Interviewer: How does a nanobody grip a surface where a phenylalanine and small nonpolar side chains lie among charged ones? That is the problem at this site on an acyl-CoA thioester hydrolase from the Bacteroidota/Chlorobiota group.

The target: MPDDVPDALPDGAQHVHTTDLAVRWGDMDAVGHVNNSRFFSYFEEARVEWLKATLDAATFAESGPVLAHASCDFERPVHHPATLHLDVYAERPGRSSLTTHYAARLDGSGDAAAFGTAVLVWVSAESGDPVPMPDLGLE

The starting nanobody: EVQLVESGGGLVQPGGSLTLSCAASGFTFSTYQMAWYRQAPGKKRELVAFIWDDGDPWYMDSVKGRFTISRDNAKNSVYLQMNSLRAEDTAVYYCAASDTDTYRRSWGQGTLVTVSS

A model of the two together, with the target as the first chain:
Amino acid sequence: MPDDVPDALPDGAQHVHTTDLAVRWGDMDAVGHVNNSRFFSYFEEARVEWLKATLDAATFAESGPVLAHASCDFERPVHHPATLHLDVYAERPGRSSLTTHYAARLDGSGDAAAFGTAVLVWVSAESGDPVPMPDLGLE
Amino acid sequence: EVQLVESGGGLVQPGGSLTLSCAASGFTFSTYQMAWYRQAPGKKRELVAFIWDDGDPWYMDSVKGRFTISRDNAKNSVYLQMNSLRAEDTAVYYCAASDTDTYRRSWGQGTLVTVSS
Repeated sequence: MPDDVPDALPDGAQHVHTTDLAVRWGDMDAVGHVNNSRFFSYFEEARVEWLKATLDAATFAESGPVLAHASCDFERPVHHPATLHLDVYAERPGRSSLTTHYAARLDGSGDAAAFGTAVLVWVSAESGDPVPMPDLGLE
Repeated sequence: EVQLVESGGGLVQPGGSLTLSCAASGFTFSTYQMAWYRQAPGKKRELVAFIWDDGDPWYMDSVKGRFTISRDNAKNSVYLQMNSLRAEDTAVYYCAASDTDTYRRSWGQGTLVTVSS
């Protein structure tokens, strides 16, 4: 089990969002499994949902997150049809950065099909330079 | 290259209406966030309205209930319907677009709206 799954999350990591996502037929590769690269899109969808629900929309006109790093451990193949239960966790923010973690679980399973990590840097839409993290309500 | 071309500005009396349009090209329009800003003489450019790629809108307080932002992904266009116009709405209006990869904002050339009796 990867070290960055919920059971091994760093101290102070906080659960911030849960969403369900139906796997799309177009996500399958030639062998009938979800293409591994699609998990990064699933994590992005969950992350964007969380951030839109948490921040004033006007904030996103002026600044927003760019992806600095992403990784994923793939534990089990996923087939269509399926619903993934996505949990998003966030570490304590840095000055301009935030590390997030993702668990994608199938129905009835205690074990995740995939675990992800993404490092976000908050940047100015005008300049592209890093800016201070907005208040995300994290402890 | 991102290109944004505004149109629909003009002179209008207080209480009147205008529709601004912004035609977009050079990017995948349906995945971009779009916005209208305005700048009156001697003032800072300010955000007027914003629309997410999924069509979810936001408005500054002074225009809520009077202005409507919308997008048409088939026409690569964003619109601002401006009703009940007031003298303080006089400004150059700019279309803006941001992608999610770099989060960099691109601007149109602007269209002038003058509200005067």

Designer: It has to cover nonpolar atoms without burying unpaired charges. Every verdict on binding here is computed from predicted structures, with nothing measured. Numbering is sequential along each chain and follows no antibody scheme.

Interviewer: The starting design is our baseline. What happens in the first round, with Q33->S in CDR1, W52->E in CDR2 and T102->K in CDR3?

Designer: Predicted affinity decreases sharply, and no reliable pose emerges. Binder W52 lay against target K52 and F60, while the other two only grazed the surface. Losing the tryptophan is a plausible cause, but this round cannot isolate it.

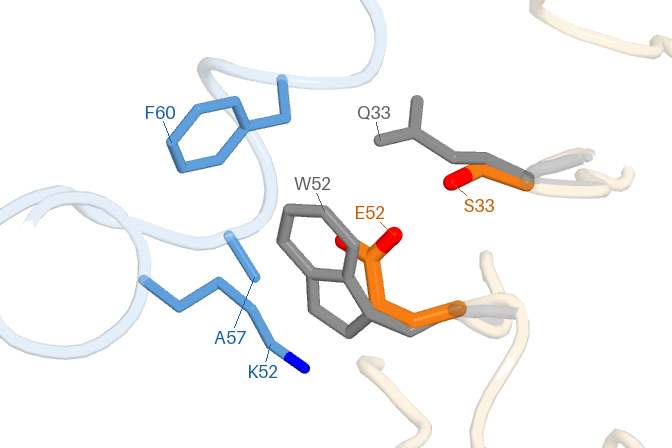
W52->E and Q33->S laid onto the baseline pose near target K52, A57 and F60, with old side chains gray, new ones orange and target residues blue. Throughout, dashed lines are the polar contacts of just the one model drawn; a bond that most other predictions lack is treated as absent in the text.

Interviewer: What about R105->Y in CDR3?

Designer: It decreases predicted affinity. The arginine formed salt bridges with target E62 and E126 and hydrogen bonds to the backbones of A61 and A125. The variant's placement is uncertain, but tyrosine lacks the charge those glutamates probably favor.

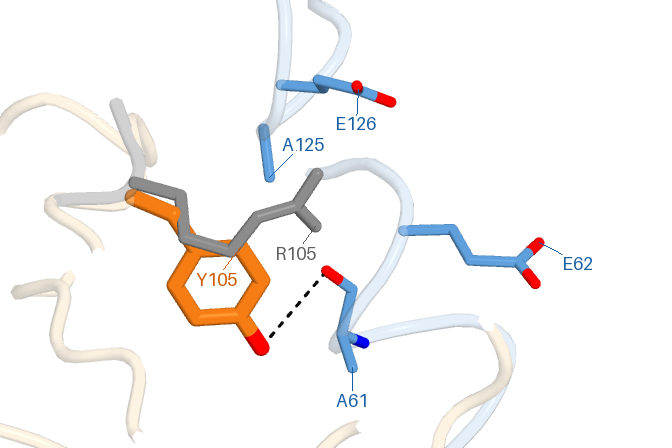
R105->Y beside target A61, E62, A125 and E126.

Interviewer: And Q33->Y?

Designer: Predicted affinity increases greatly, making this the baseline. Glutamine hardly reached target F60, whereas tyrosine rests against it, suggesting that ring-to-ring packing helps. Binder W52, D56 and Y103 gain contacts with target A57, K52 and A125, respectively, although binder Y37 loses its hydrogen bond to the target's A61 backbone.

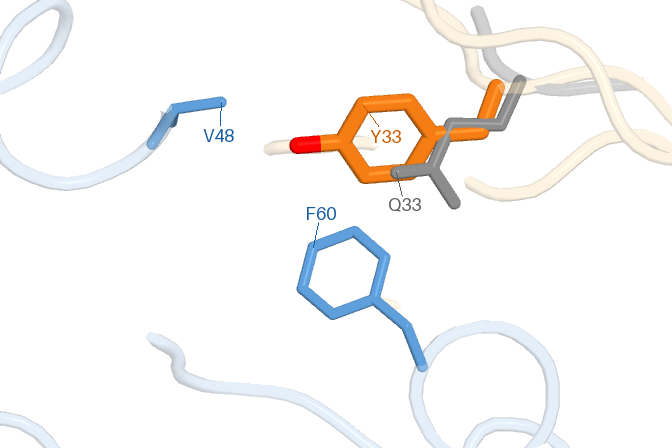
Q33->Y with target V48 and F60.

Interviewer: How does F50->D in CDR2 fare?

Designer: There is a large decrease in predicted affinity, with no dependable pose. The phenylalanine covered A57, F60 and A61 on a target helix. Aspartate would presumably shed water there without finding a compensating charge.

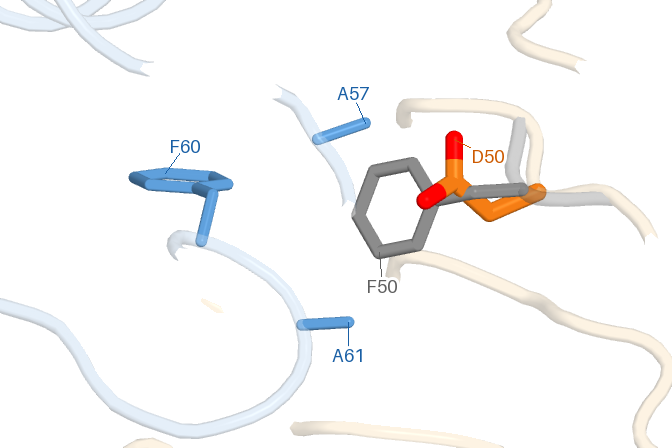
F50->D laid onto the baseline pose near target A57, F60 and A61.

Interviewer: What does Y33->F do?

Designer: Predicted affinity decreases. Without its hydroxyl, the ring no longer stays against target F60. Binder W52 and D56 lose their added packing, though Y37 regains its bond to the target backbone. The hydroxyl may help position the ring in this setting, but no target hydrogen bond explains it.

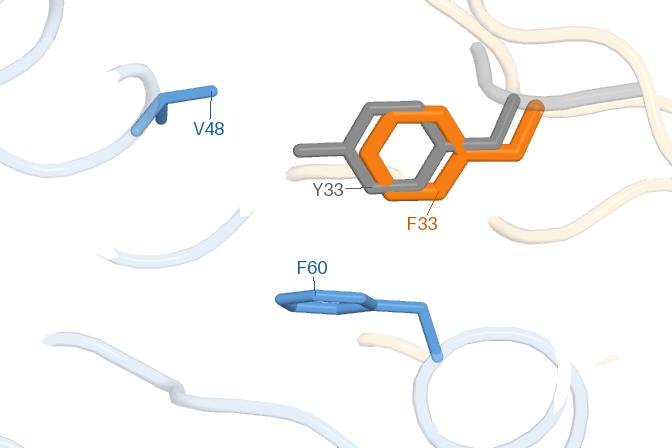
Y33->F with target V48 and F60.

Interviewer: And S98->L in CDR3?

Designer: This substitution increases predicted affinity substantially and joins the baseline. Serine made no lasting contact, while leucine reaches target A61, probably filling space beside that small side chain. Binder Y103 also trades packing against target A125 for P65, and binder D56 loses its packing against target K52.

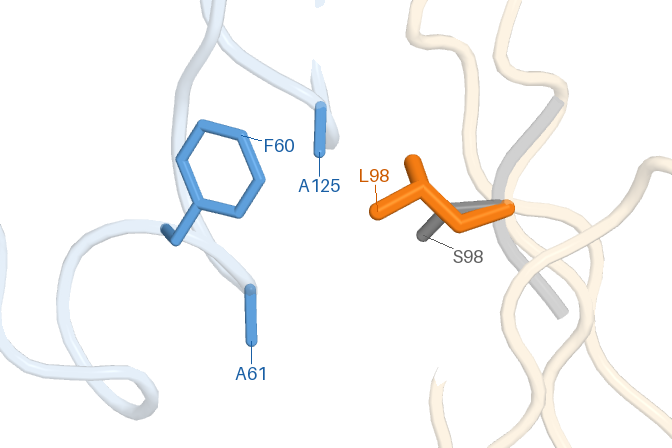
S98->L near target F60, A61 and A125.

Interviewer: Suppose F50->M, W52->Y and R105->L come together?

Designer: Predicted affinity decreases steeply. The methionine and tyrosine still touch the target's helical patch, and leucine keeps the backbone hydrogen bond with target A125. However, the salt bridges to target E62 and E126 vanish, as do the links from binder Y37 to target E62 and binder D56 to target K52. Lost charge pairing may contribute, though the substitutions cannot be separated.

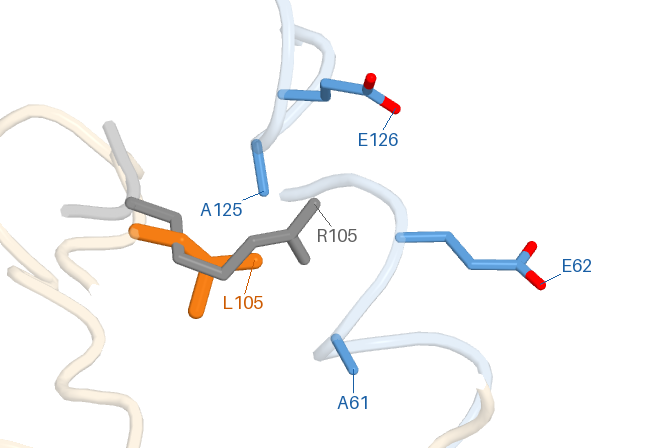
R105->L beside target A61, E62, A125 and E126.

Interviewer: What of D54->Y in CDR2, with Y103->M and R104->L in CDR3?

Designer: Together they decrease predicted affinity markedly. Binder position 54 gives up its salt bridge with target K52, while 103 and 104 lose hydrogen bonds to the backbones of target F60 and E126. All three replacements still touch the target, so packing alone seems a poor exchange for those polar links.

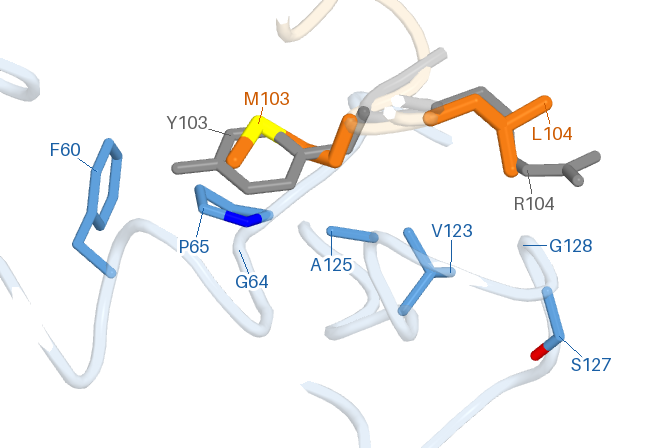
Y103->M and R104->L among target F60, G64, P65, S127 and G128.

Interviewer: How about D101->Y, also in CDR3?

Designer: Predicted affinity is essentially unchanged, so the baseline stands. Either side chain only skims target V66. Elsewhere, binder L47 gains contact with target A61, and binder Y33 loses contact with target F60.

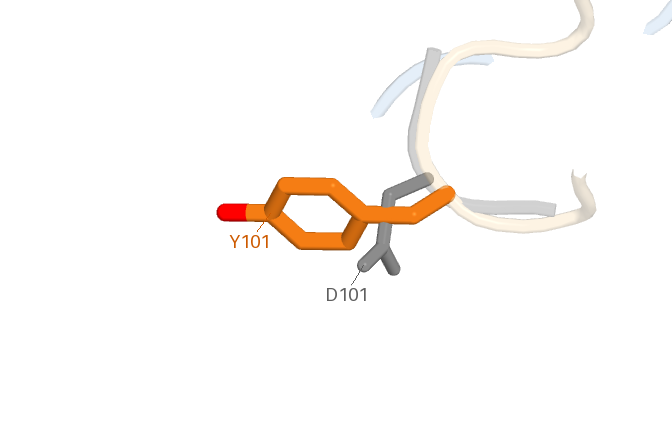
D101->Y, with no target residue close enough to draw.

Interviewer: What comes of D53->T, P57->T and W58->A in CDR2?

Designer: Predicted affinity increases, and all three carry forward. Binder positions 53 and 57 have no stable target contact before or after, and alanine surrenders most of the tryptophan's packing against target A57 and A58. Yet binder L47, F50 and D56 gain contacts with target A57, F60 and K52, respectively. The loop may settle differently, but no single substitution can take the credit.

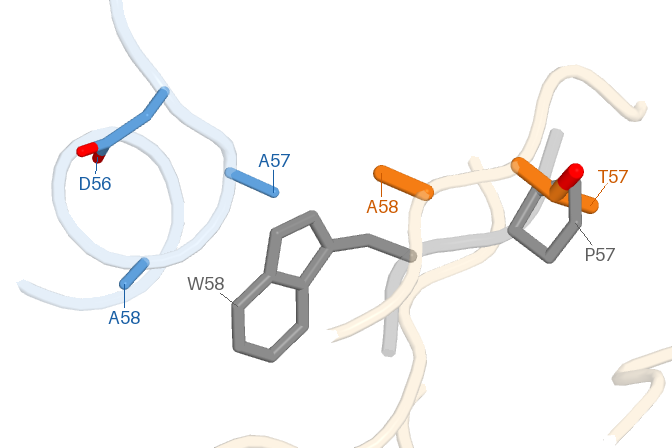
Binder W58->A and P57->T near target D56, A57 and A58.

Interviewer: And a round combining Y103->R, R104->K and R105->Y?

Designer: The result is a decrease in predicted affinity. Binder R103 adds a hydrogen bond to the target's S63 backbone, but K104 only brushes the target loop, and Y105 lacks the salt bridges to target E62 and E126. Binder Y37 and L98 lose contacts too. Where the positive charge sits appears to matter.

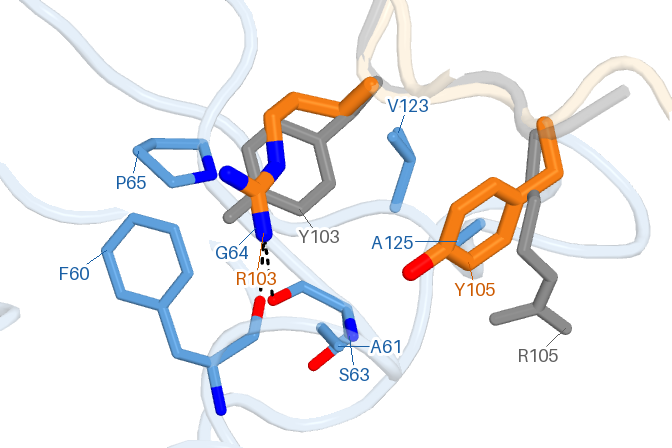
Y103->R and R105->Y among target F60, A61, S63, G64, P65 and A125.

Interviewer: What does D101->L give?

Designer: About the same predicted affinity, and it is not kept. Leucine removes a negative charge near target E44 but scarcely reaches target V66. That apparent repulsion probably costs little.

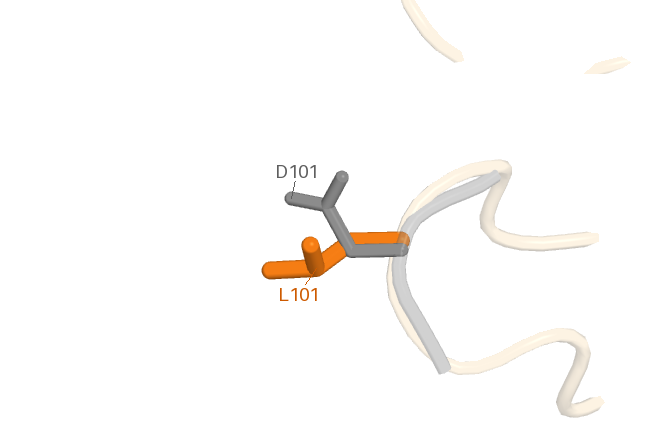
D101->L, with no target residue near enough to show.

Interviewer: And D56->S in the binder's CDR2?

Designer: Predicted affinity holds steady, and aspartate stays. A hydrogen bond to target K52 replaces the salt bridge, while binder L98 loses contact with target A61. A neutral polar partner may suffice because binder D54 also pairs with that lysine.

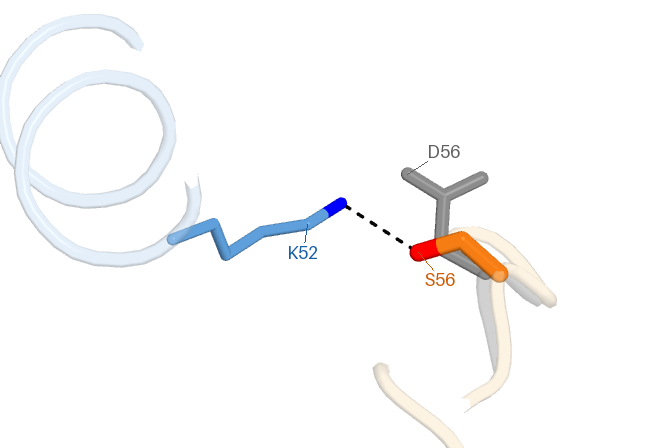
Binder D56->S beside target K52.

Interviewer: How do Y33->F, F50->M and D54->P fare together?

Designer: Predicted affinity decreases heavily. Binder F33 does meet target V48 and F60 here, but binder positions 50 and 98 lose target A61, and proline cannot keep the salt bridge to target K52. Any of the three substitutions could contribute.

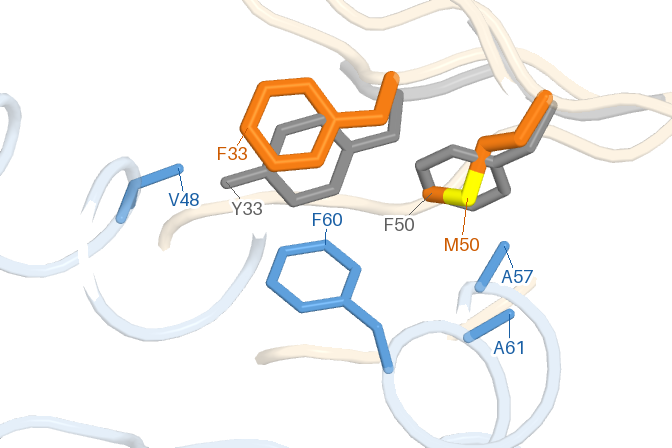
F50->M and Y33->F near target V48, A57, F60 and A61.

Interviewer: What about W52->E by itself?

Designer: It brings a large decrease in predicted affinity and leaves the pose unresolved. Glutamate might seem a partner for target K52, but tryptophan offered a broad face to both that lysine and target F60. This patch apparently favors that cover over another acid.

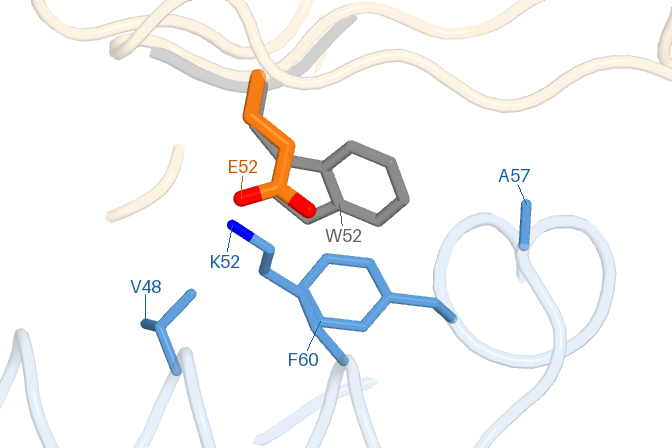
W52->E laid onto the baseline pose near target V48, K52, A57 and F60.

Interviewer: And T100->I in CDR3?

Designer: Predicted affinity hardly moves, so threonine remains. Both side chains make only glancing contact with target E44, which suggests a peripheral position.

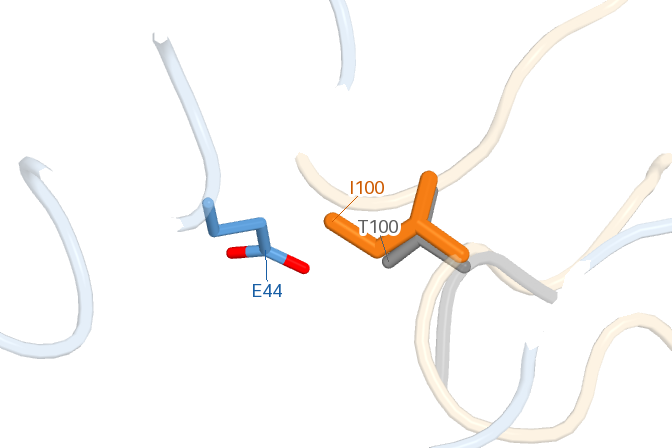
T100->I beside target E44.

Interviewer: Which design ranks highest overall?

Designer: The one carrying Q33->Y, D53->T, P57->T, W58->A and S98->L. Its modelled interface is confident, and its predicted affinity is far above the starting design's.

Its sequence: EVQLVESGGGLVQPGGSLTLSCAASGFTFSTYYMAWYRQAPGKKRELVAFIWTDGDTAYMDSVKGRFTISRDNAKNSVYLQMNSLRAEDTAVYYCAALDTDTYRRSWGQGTLVTVSS

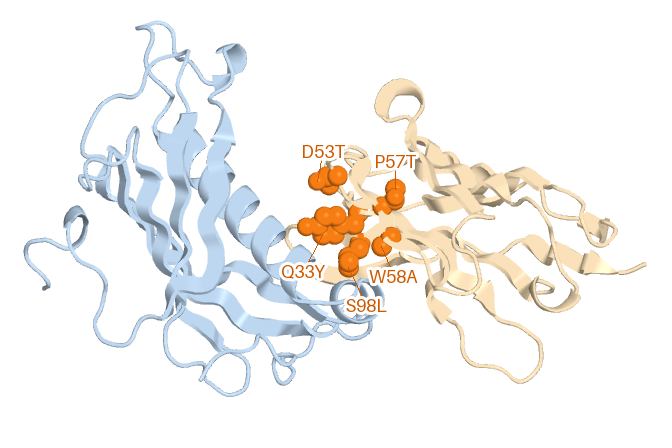
The whole final complex, with the target pale blue, the binder pale orange and side chains that differ from the start as orange spheres.

Interviewer: So what does this target want from a binder?

Designer: The predictions favor aromatic cover for target F60, supplied by binder Y33, F50, W52 and Y103, with binder L98 against target A61. Around that core they favor matched charges: binder R105 with target E62 and E126, and probably binder D54 with target K52. Binder Y103 and R104 add hydrogen bonds to the target backbone, and framework Y37 and W107 bond to the same two glutamates.

Binder positions 56, 100 and 101 tolerate the substitutions tried. The predictions disfavor acids at binder positions 50 and 52, removing the hydroxyl at 33, and an uncharged side chain at 105.